# Designing a minibinder against a Paenibacillus ThuA domain protein

This site asks a binder to satisfy several kinds of chemistry at once. The target, a ThuA domain-containing protein from an unclassified Paenibacillus, presents a short strand from Phe110 to His113 with backbone groups available for hydrogen bonding. Around it, loops mix the charge of Arg10 and the polarity of Asn98 with the nonpolar surfaces of Trp11, Val94 and several prolines. Every structure and outcome described here is computed, and none is measured.

Target sequence: MRIGVVCDDRWHPAETVRQGLKALELSGMTFNYMTEDTAWSADRMNEYPVTILTKSNCRSASDPSPWLTEDVQQSFVNYVEWGGGLFVIHSGTVGYANDPLFRQLVGGVFTHHPPSGEVTLQLEPSSSFHLNAESRTMTLIDEHYFIELDDKQAEVFMTSESIHGRQPAGWTRRQGNGRICVATPGHYVDVWQSPFYRSILQQGISWCAGEIEKITD

Starting binder, 94 residues: MKLIKIDADADFDADIDLEDLLDLVKDALEENYDEDDEDVDGYVFEFKNEDGDELLVYISDDYKKLMAEFISNDDGGFSALYNEDLDDDDLSLN

Modelled complex:
Amino acid sequence: MRIGVVCDDRWHPAETVRQGLKALELSGMTFNYMTEDTAWSADRMNEYPVTILTKSNCRSASDPSPWLTEDVQQSFVNYVEWGGGLFVIHSGTVGYANDPLFRQLVGGVFTHHPPSGEVTLQLEPSSSFHLNAESRTMTLIDEHYFIELDDKQAEVFMTSESIHGRQPAGWTRRQGNGRICVATPGHYVDVWQSPFYRSILQQGISWCAGEIEKITD
Amino acid sequence: MKLIKIDADADFDADIDLEDLLDLVKDALEENYDEDDEDVDGYVFEFKNEDGDELLVYISDDYKKLMAEFISNDDGGFSALYNEDLDDDDLSLN
């Protein structure tokens, strides 16, 4: 499966993402990165059945100007409504609080995080997205993302807890013919490479592609 | 894309309101204004306070879009402070 990856911001360079996704290539996934050198376009994104977005609302690591213009937001809406799968990871939730097309599409937005520390992830029951996992919980060192979750119909499949409180850490939405998955962990390479989180990422990609359904039996 | 980068020291914390942030931007723009800036796509301000905290501010070339982020020096805490559409009067430089 060919997956487009929109990445590279000041705090999350593309190399971290490449290292984090490396092991999933052994599962028959091919990742095509869209960074400053190989910029995003709607036509390029539309080539991929799944797009990972894991950069904030900036053009690149060296250019902090926002890139989610109304036309870009509309391109993401169209992509999903036409059947594309959008997986928003970590910093992909940052920077669109006042960009209503994109905010509505994703269903929630980052506000802040406290200093890095222990974050306990908890898998929750979900009717649309079921995870096959040996453990339902994992404690990691990460940035604990705080989220304004706007869509009351979004299915929260994962929560996060620290000394600072409890937050949604993963949710799914459907819109038109497409799917949206969000997962907020992922500041450090070690988080991406955790067997627990790697399995969640692999299954989230497959769900976005329409390859995983809830087991009814 | 051409962005003018402006570094400045300033007095602020994570609770800075939009009016005070706009005052910082106005002062920095007035100190760094260049008539040749007409081909500029926007401005990036990197403010640093006495504690070493950072306030990163983007302003579009037409002064109608603002984004601001706060980064704590001591512990790496981060806040997405503002993403605003500005009115014509918000950044009056004349």

Each round mutates the incumbent, the best design so far, and is judged against it.

## Round 1: E54D/Y58Q

E54D/Y58Q is a far poorer predicted binder than the starting design, and the model cannot place it reliably. Originally, binder Glu54 forms a salt bridge with target Arg10, and binder Tyr58 rests against target Ser65 and Pro66. Aspartate shortens the acid's reach and glutamine removes a ring, so either could be responsible.

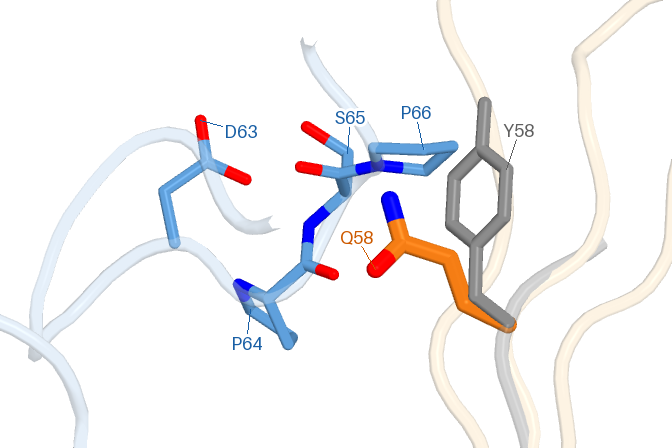
Y58Q laid onto the earlier design's pose near target Asp63, Pro64, Ser65 and Pro66, with the old side chain gray, the new one orange and the target blue. These views use one predicted model apiece and draw its polar contacts as dashes; the discussion ignores those that don't recur across predictions.

## Round 2: Y58W

Y58W ranks higher and becomes the incumbent. Binder Trp58 meets the same target residues as the tyrosine, Ser65 and Pro66, while binder Leu3 loses touch with Ser65. Aromatic faces suit proline rings, and the broader indole probably covers this loop better.

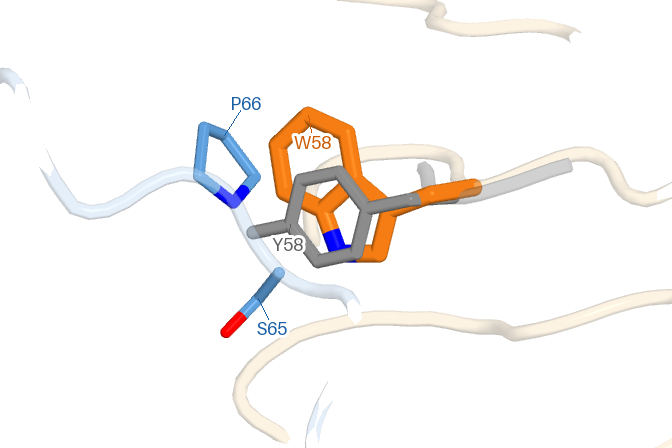
Y58W beside target Ser65 and Pro66.

## Round 3: I71V/A80L

I71V/A80L is much less likely to bind, by the model, which finds no dependable arrangement. In the incumbent, binder Ile71 touches target Trp11, and binder Ala80 lies against target Phe110 while hydrogen bonding to Thr111, backbone to backbone. Valine may leave a gap, or leucine may crowd the paired strands.

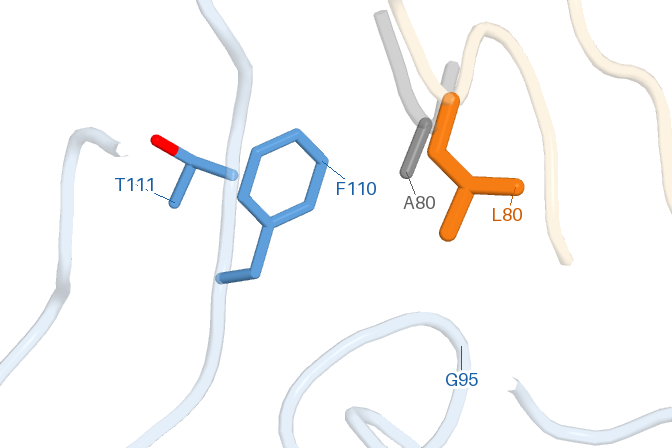
A80L near target Gly95, Phe110 and Thr111.

## Round 4: M67H/F78Y

M67H/F78Y is predicted to bind more weakly. Binder Met67 reaches target Pro66 and Gly95, whereas histidine retains only Pro66. Binder Tyr78 keeps the phenylalanine's contacts with target Phe110 and His113, including the backbone hydrogen bond to His113, and adds Val94. Losing the flexible methionine or bringing a hydroxyl into a nonpolar spot could each explain the decline.

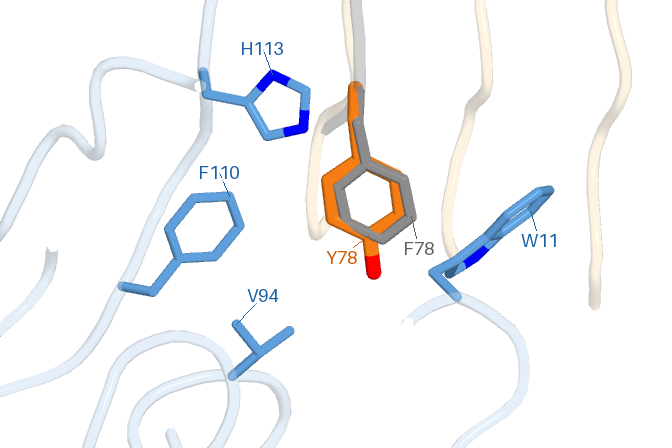
F78Y among target Trp11, Val94, Phe110 and His113.

## Round 5: E54I/A80R

E54I/A80R ranks far lower, with no trustworthy binding geometry. Isoleucine cannot make binder Glu54's salt bridge to target Arg10, and arginine puts a long, charged chain where binder Ala80 fits against target Phe110. Their effects cannot be separated.

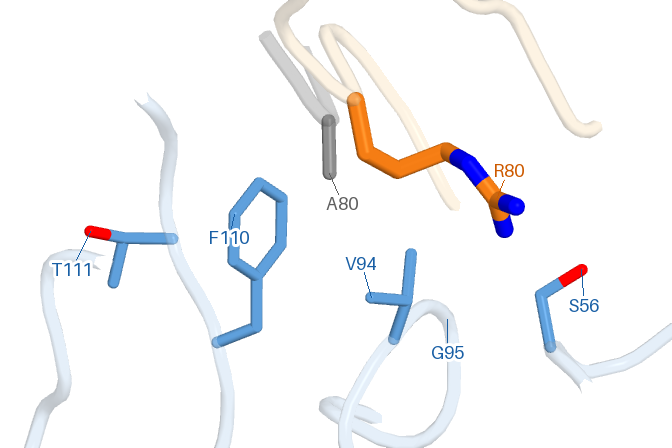
A80R near target Ser56, Val94, Gly95, Phe110 and Thr111.

## Round 6: F78K

F78K alone is expected to hurt severely, leaving the binder's placement uncertain. Lysine could in principle keep the backbone bond to target His113, but it replaces the ring lying against target Phe110 and His113 with a flexible cation. The side chain therefore seems essential to this strand contact.

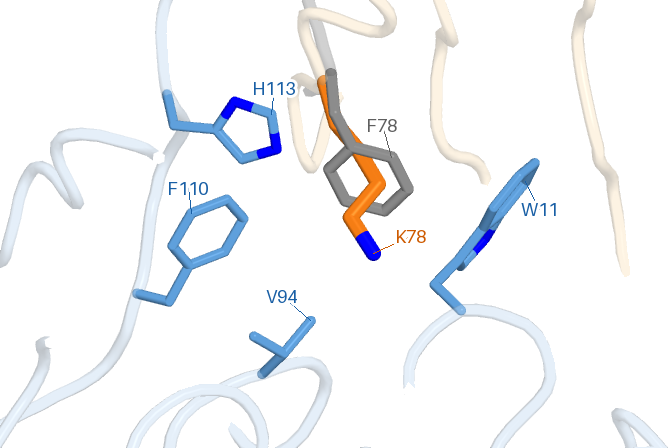
F78K among target Trp11, Val94, Phe110 and His113.

## Round 7: E54R/S79L

The model makes E54R/S79L a poorer binder. Binder Arg54 sets a positive charge beside target Arg10, in place of the salt bridge. Binder Leu79 leans on target His112, which serine only grazed. Repulsion plausibly outweighs that added packing, though neither mutation is tested alone.

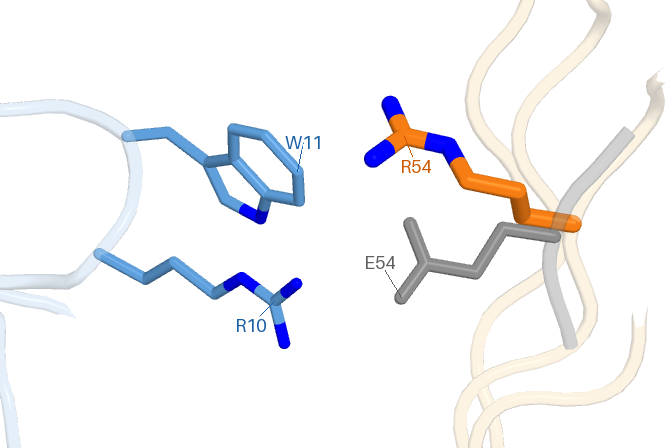
E54R beside target Arg10 and Trp11.

## Round 8: L56I/F78L

Predicted binding is much weaker for L56I/F78L, and no convincing complex emerges. Binder Leu56 only brushes target Arg10 and Pro64 in the incumbent, making the loss of binder Phe78 the likelier cause. Leucine is hydrophobic but offers no flat face to target Phe110 and His113.

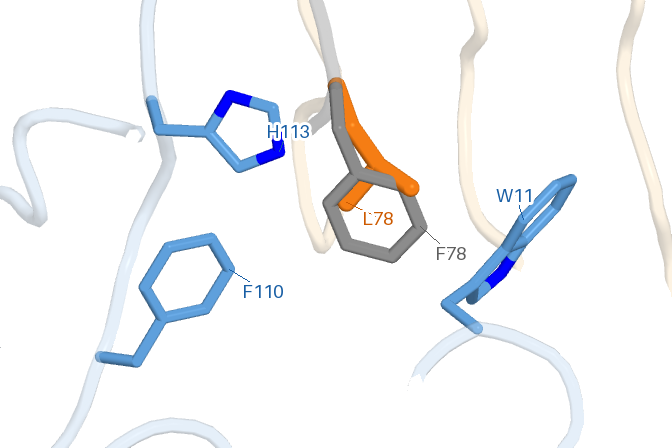
F78L near target Trp11, Phe110 and His113.

## Round 9: G77N/A80T

G77N/A80T falls far down the ranking and cannot be positioned with certainty. Binder Gly77 sits at the fringe of target His113, Pro114 and Pro115, and binder Ala80 against target Phe110. Both replacements add polar bulk along the binder's pairing strand, and either might obstruct its approach.

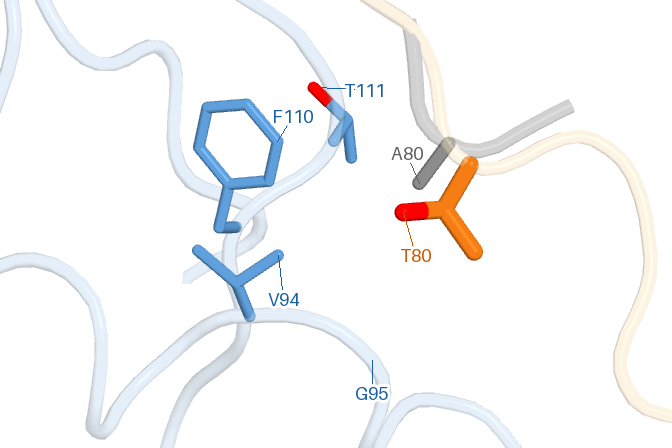
A80T near target Val94, Gly95, Phe110 and Thr111.

## Round 10: W58H

W58H is a much poorer predicted binder, without a credible docked structure. Histidine is aromatic, but smaller and more polar than tryptophan or tyrosine. Target Ser65 and Pro66 appear to need a broad, largely nonpolar ring, which also fits the glutamine variant of round 1.

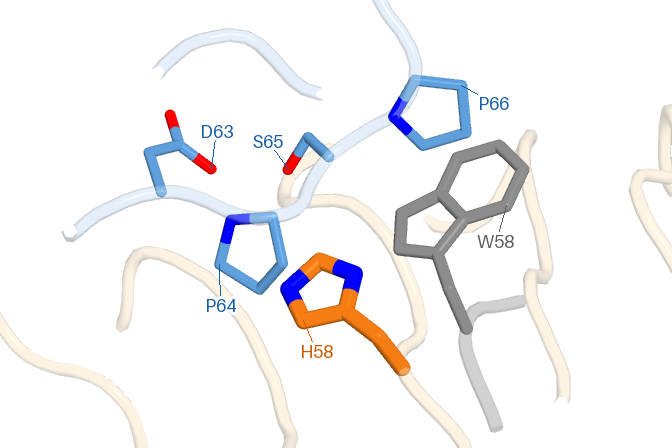
W58H beside target Asp63, Pro64, Ser65 and Pro66.

## Round 11: A80L

On its own, A80L is far less likely to bind, by the model, which again settles on no reliable placement. This mutation is thus enough to account for round 3. With the binder's backbone held against target Thr111, there is probably little room beside target Phe110, consistent with the arginine and threonine variants.

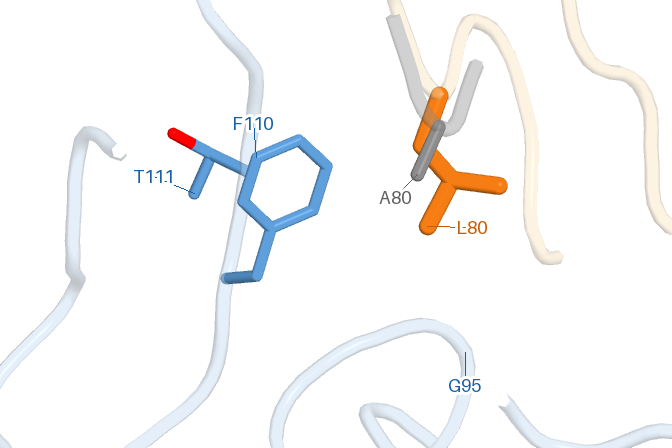
A80L near target Gly95, Phe110 and Thr111.

## Round 12: L56K/F78L

L56K/F78L ranks much lower, and its bound position is unresolved. Binder Lys56 would bring positive charge near target Arg10, while Leu78 again removes the ring from target Phe110 and His113. Two similar results implicate F78L without isolating it.

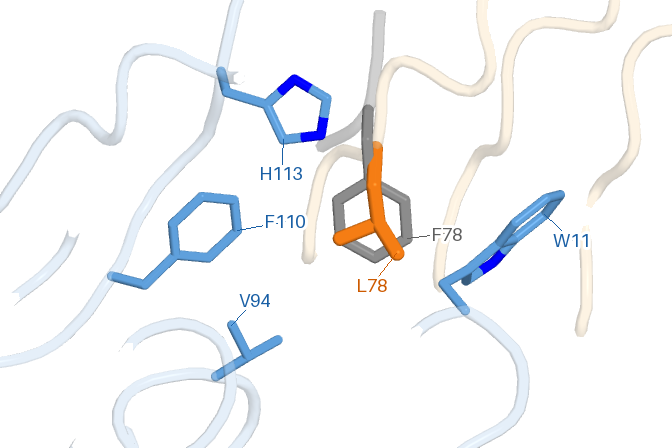
F78L among target Trp11, Val94, Phe110 and His113.

## Round 13: M1V/G77S

M1V/G77S is predicted to bind much more tightly and becomes the incumbent, retaining Trp58. Binder Val1 settles against target Ser65, where methionine only skimmed Arg59, Asp63 and Ser65. Binder Ser77 turns glycine's marginal approach into a contact with target Pro114, and binder Asp41 gains a salt bridge to target Arg59. Compact side chains seem to fit both edges, but the credit cannot be divided.

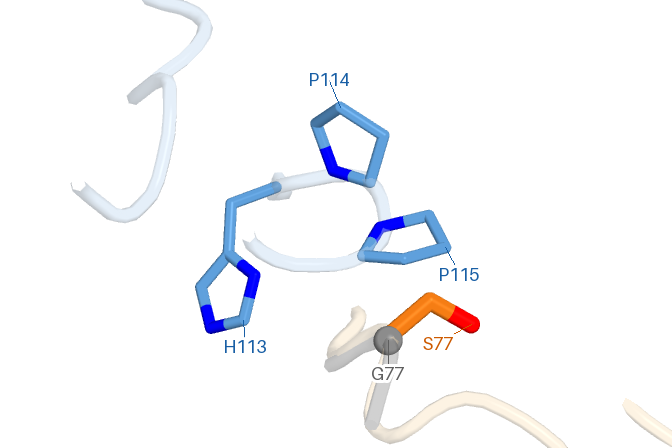
G77S beside target His113, Pro114 and Pro115.

## Round 14: V44A/E69F

V44A/E69F is a better predicted binder, and both mutations join the incumbent. Binder Ala44 keeps valine's contact with target Pro64. Binder Glu69 scarcely reached target Val94, but Phe69 nestles against Trp11, Cys58 and Val94. Binder Leu56 now engages target Arg10 and Trp11, and binder Ser77 adds Pro115, although the Asp41 salt bridge disappears. Exchanging a charge for a ring in this hydrophobic patch is the likely benefit, but Ala44 may contribute.

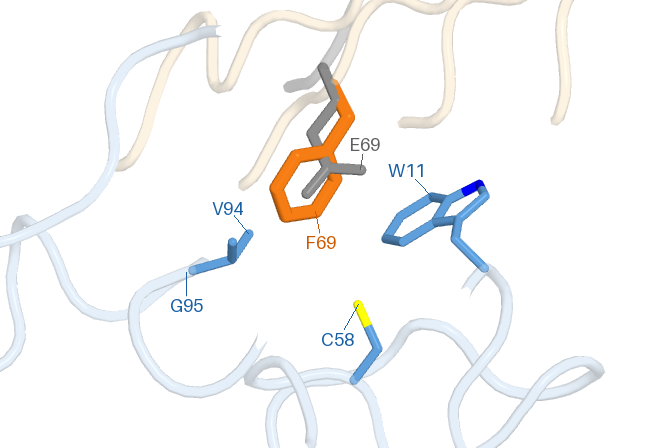
E69F among target Trp11, Cys58, Val94 and Gly95.

## Round 15: D75E/N83H

D75E/N83H ranks about level, and the incumbent stays. Binder Glu75 largely gives up the aspartate's contact with target Pro115. Binder His83 keeps the asparagine's hydrogen bond to the target Gly95 backbone and its contact with Asn98, adding a bond to the Asn98 backbone and packing against Tyr96. Elsewhere, the Asp41 salt bridge returns, while binder Leu3 and Ala44 leave target Pro64. Gains and losses may cancel.

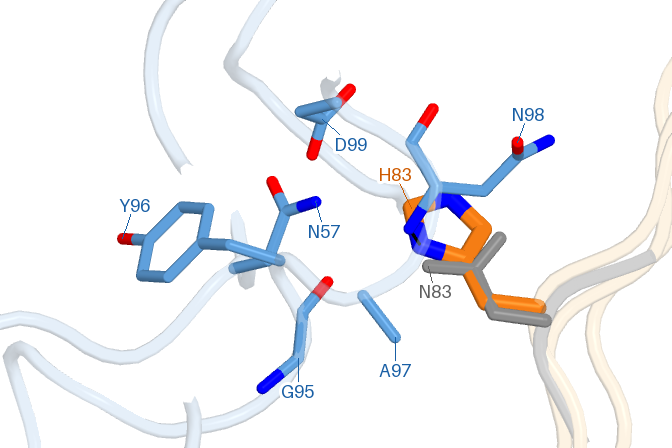
N83H near target Asn57, Gly95, Tyr96, Ala97, Asn98 and Asp99.

## Round 16: F78Y/E84Q

F78Y/E84Q is expected to hurt. Binder Tyr78 preserves the phenylalanine's contacts with target Trp11, Phe110 and His113, and binder residue 84 remains peripheral to target Asn98, so local contacts do not explain the result. Binder Ile71 gains target Trp11, but binder Leu56 loses Arg10 and Trp11, and Leu3 loses Pro64. Together with round 4, this suggests that the hydroxyl is unhelpful.

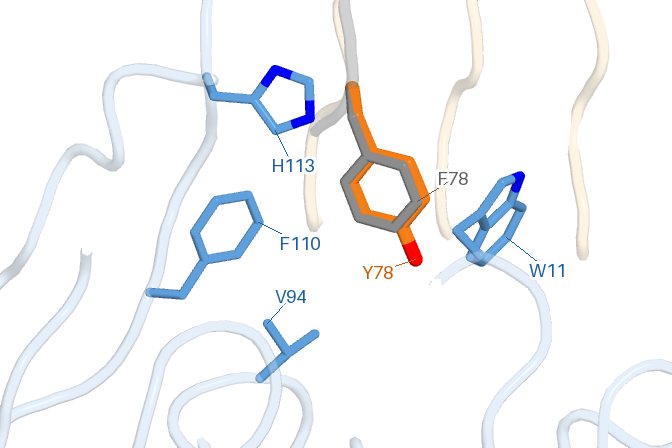
F78Y among target Trp11, Val94, Phe110 and His113.

## Round 17: F69M/N83I

F69M/N83I is predicted to bind far more weakly, and the binder shifts on the target. Binder Met69 abandons target Trp11, Cys58 and Val94, merely grazing Ser56. Binder Ile83 has no side-chain donor for the target Gly95 backbone and drifts from Asn98. Binder Met67 also loses target Gly95, and Ser77 loses both prolines. Either mutation could have loosened the fit.

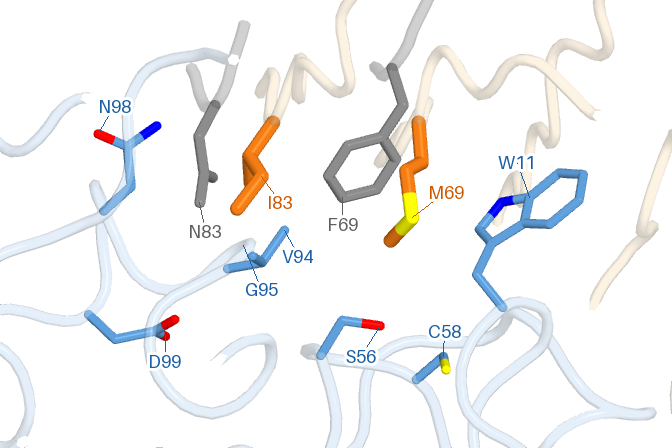
F69M/N83I near target Trp11, Ser56, Cys58, Val94, Gly95, Asn98 and Asp99.

## The final design

The best design comes from round 14 and carries M1V/V44A/Y58W/E69F/G77S. It ranks far higher than the start, and its interface is predicted with confidence.

Final sequence: VKLIKIDADADFDADIDLEDLLDLVKDALEENYDEDDEDVDGYAFEFKNEDGDELLVWISDDYKKLMAFFISNDDGSFSALYNEDLDDDDLSLN

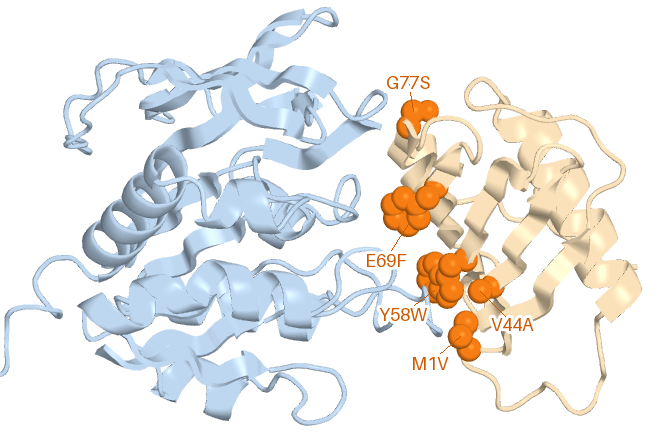
The whole final complex, with the target pale blue, the binder pale orange and side chains that differ from the start as orange spheres.

## What this target wants

The predictions favor a binder strand paired with target Thr111 and His113, carrying phenylalanine at binder position 78 and alanine at 80. They also favor a broad ring at 58, preferably tryptophan, over target Ser65 and Pro66. These positions have the most direct evidence, from single mutations.

Paired mutations lend support to binder Phe69 against target Trp11, Cys58 and Val94, Glu54 opposite target Arg10, and Met67 by target Pro66 and Gly95. They also point to a hydrogen bond donor at 83 for the target Gly95 backbone, and compact residues at 1 and 77.

The modelled results argue against enlarging binder Ala80, replacing Phe78, putting a smaller polar residue at 58, or bringing positive charge near target Arg10.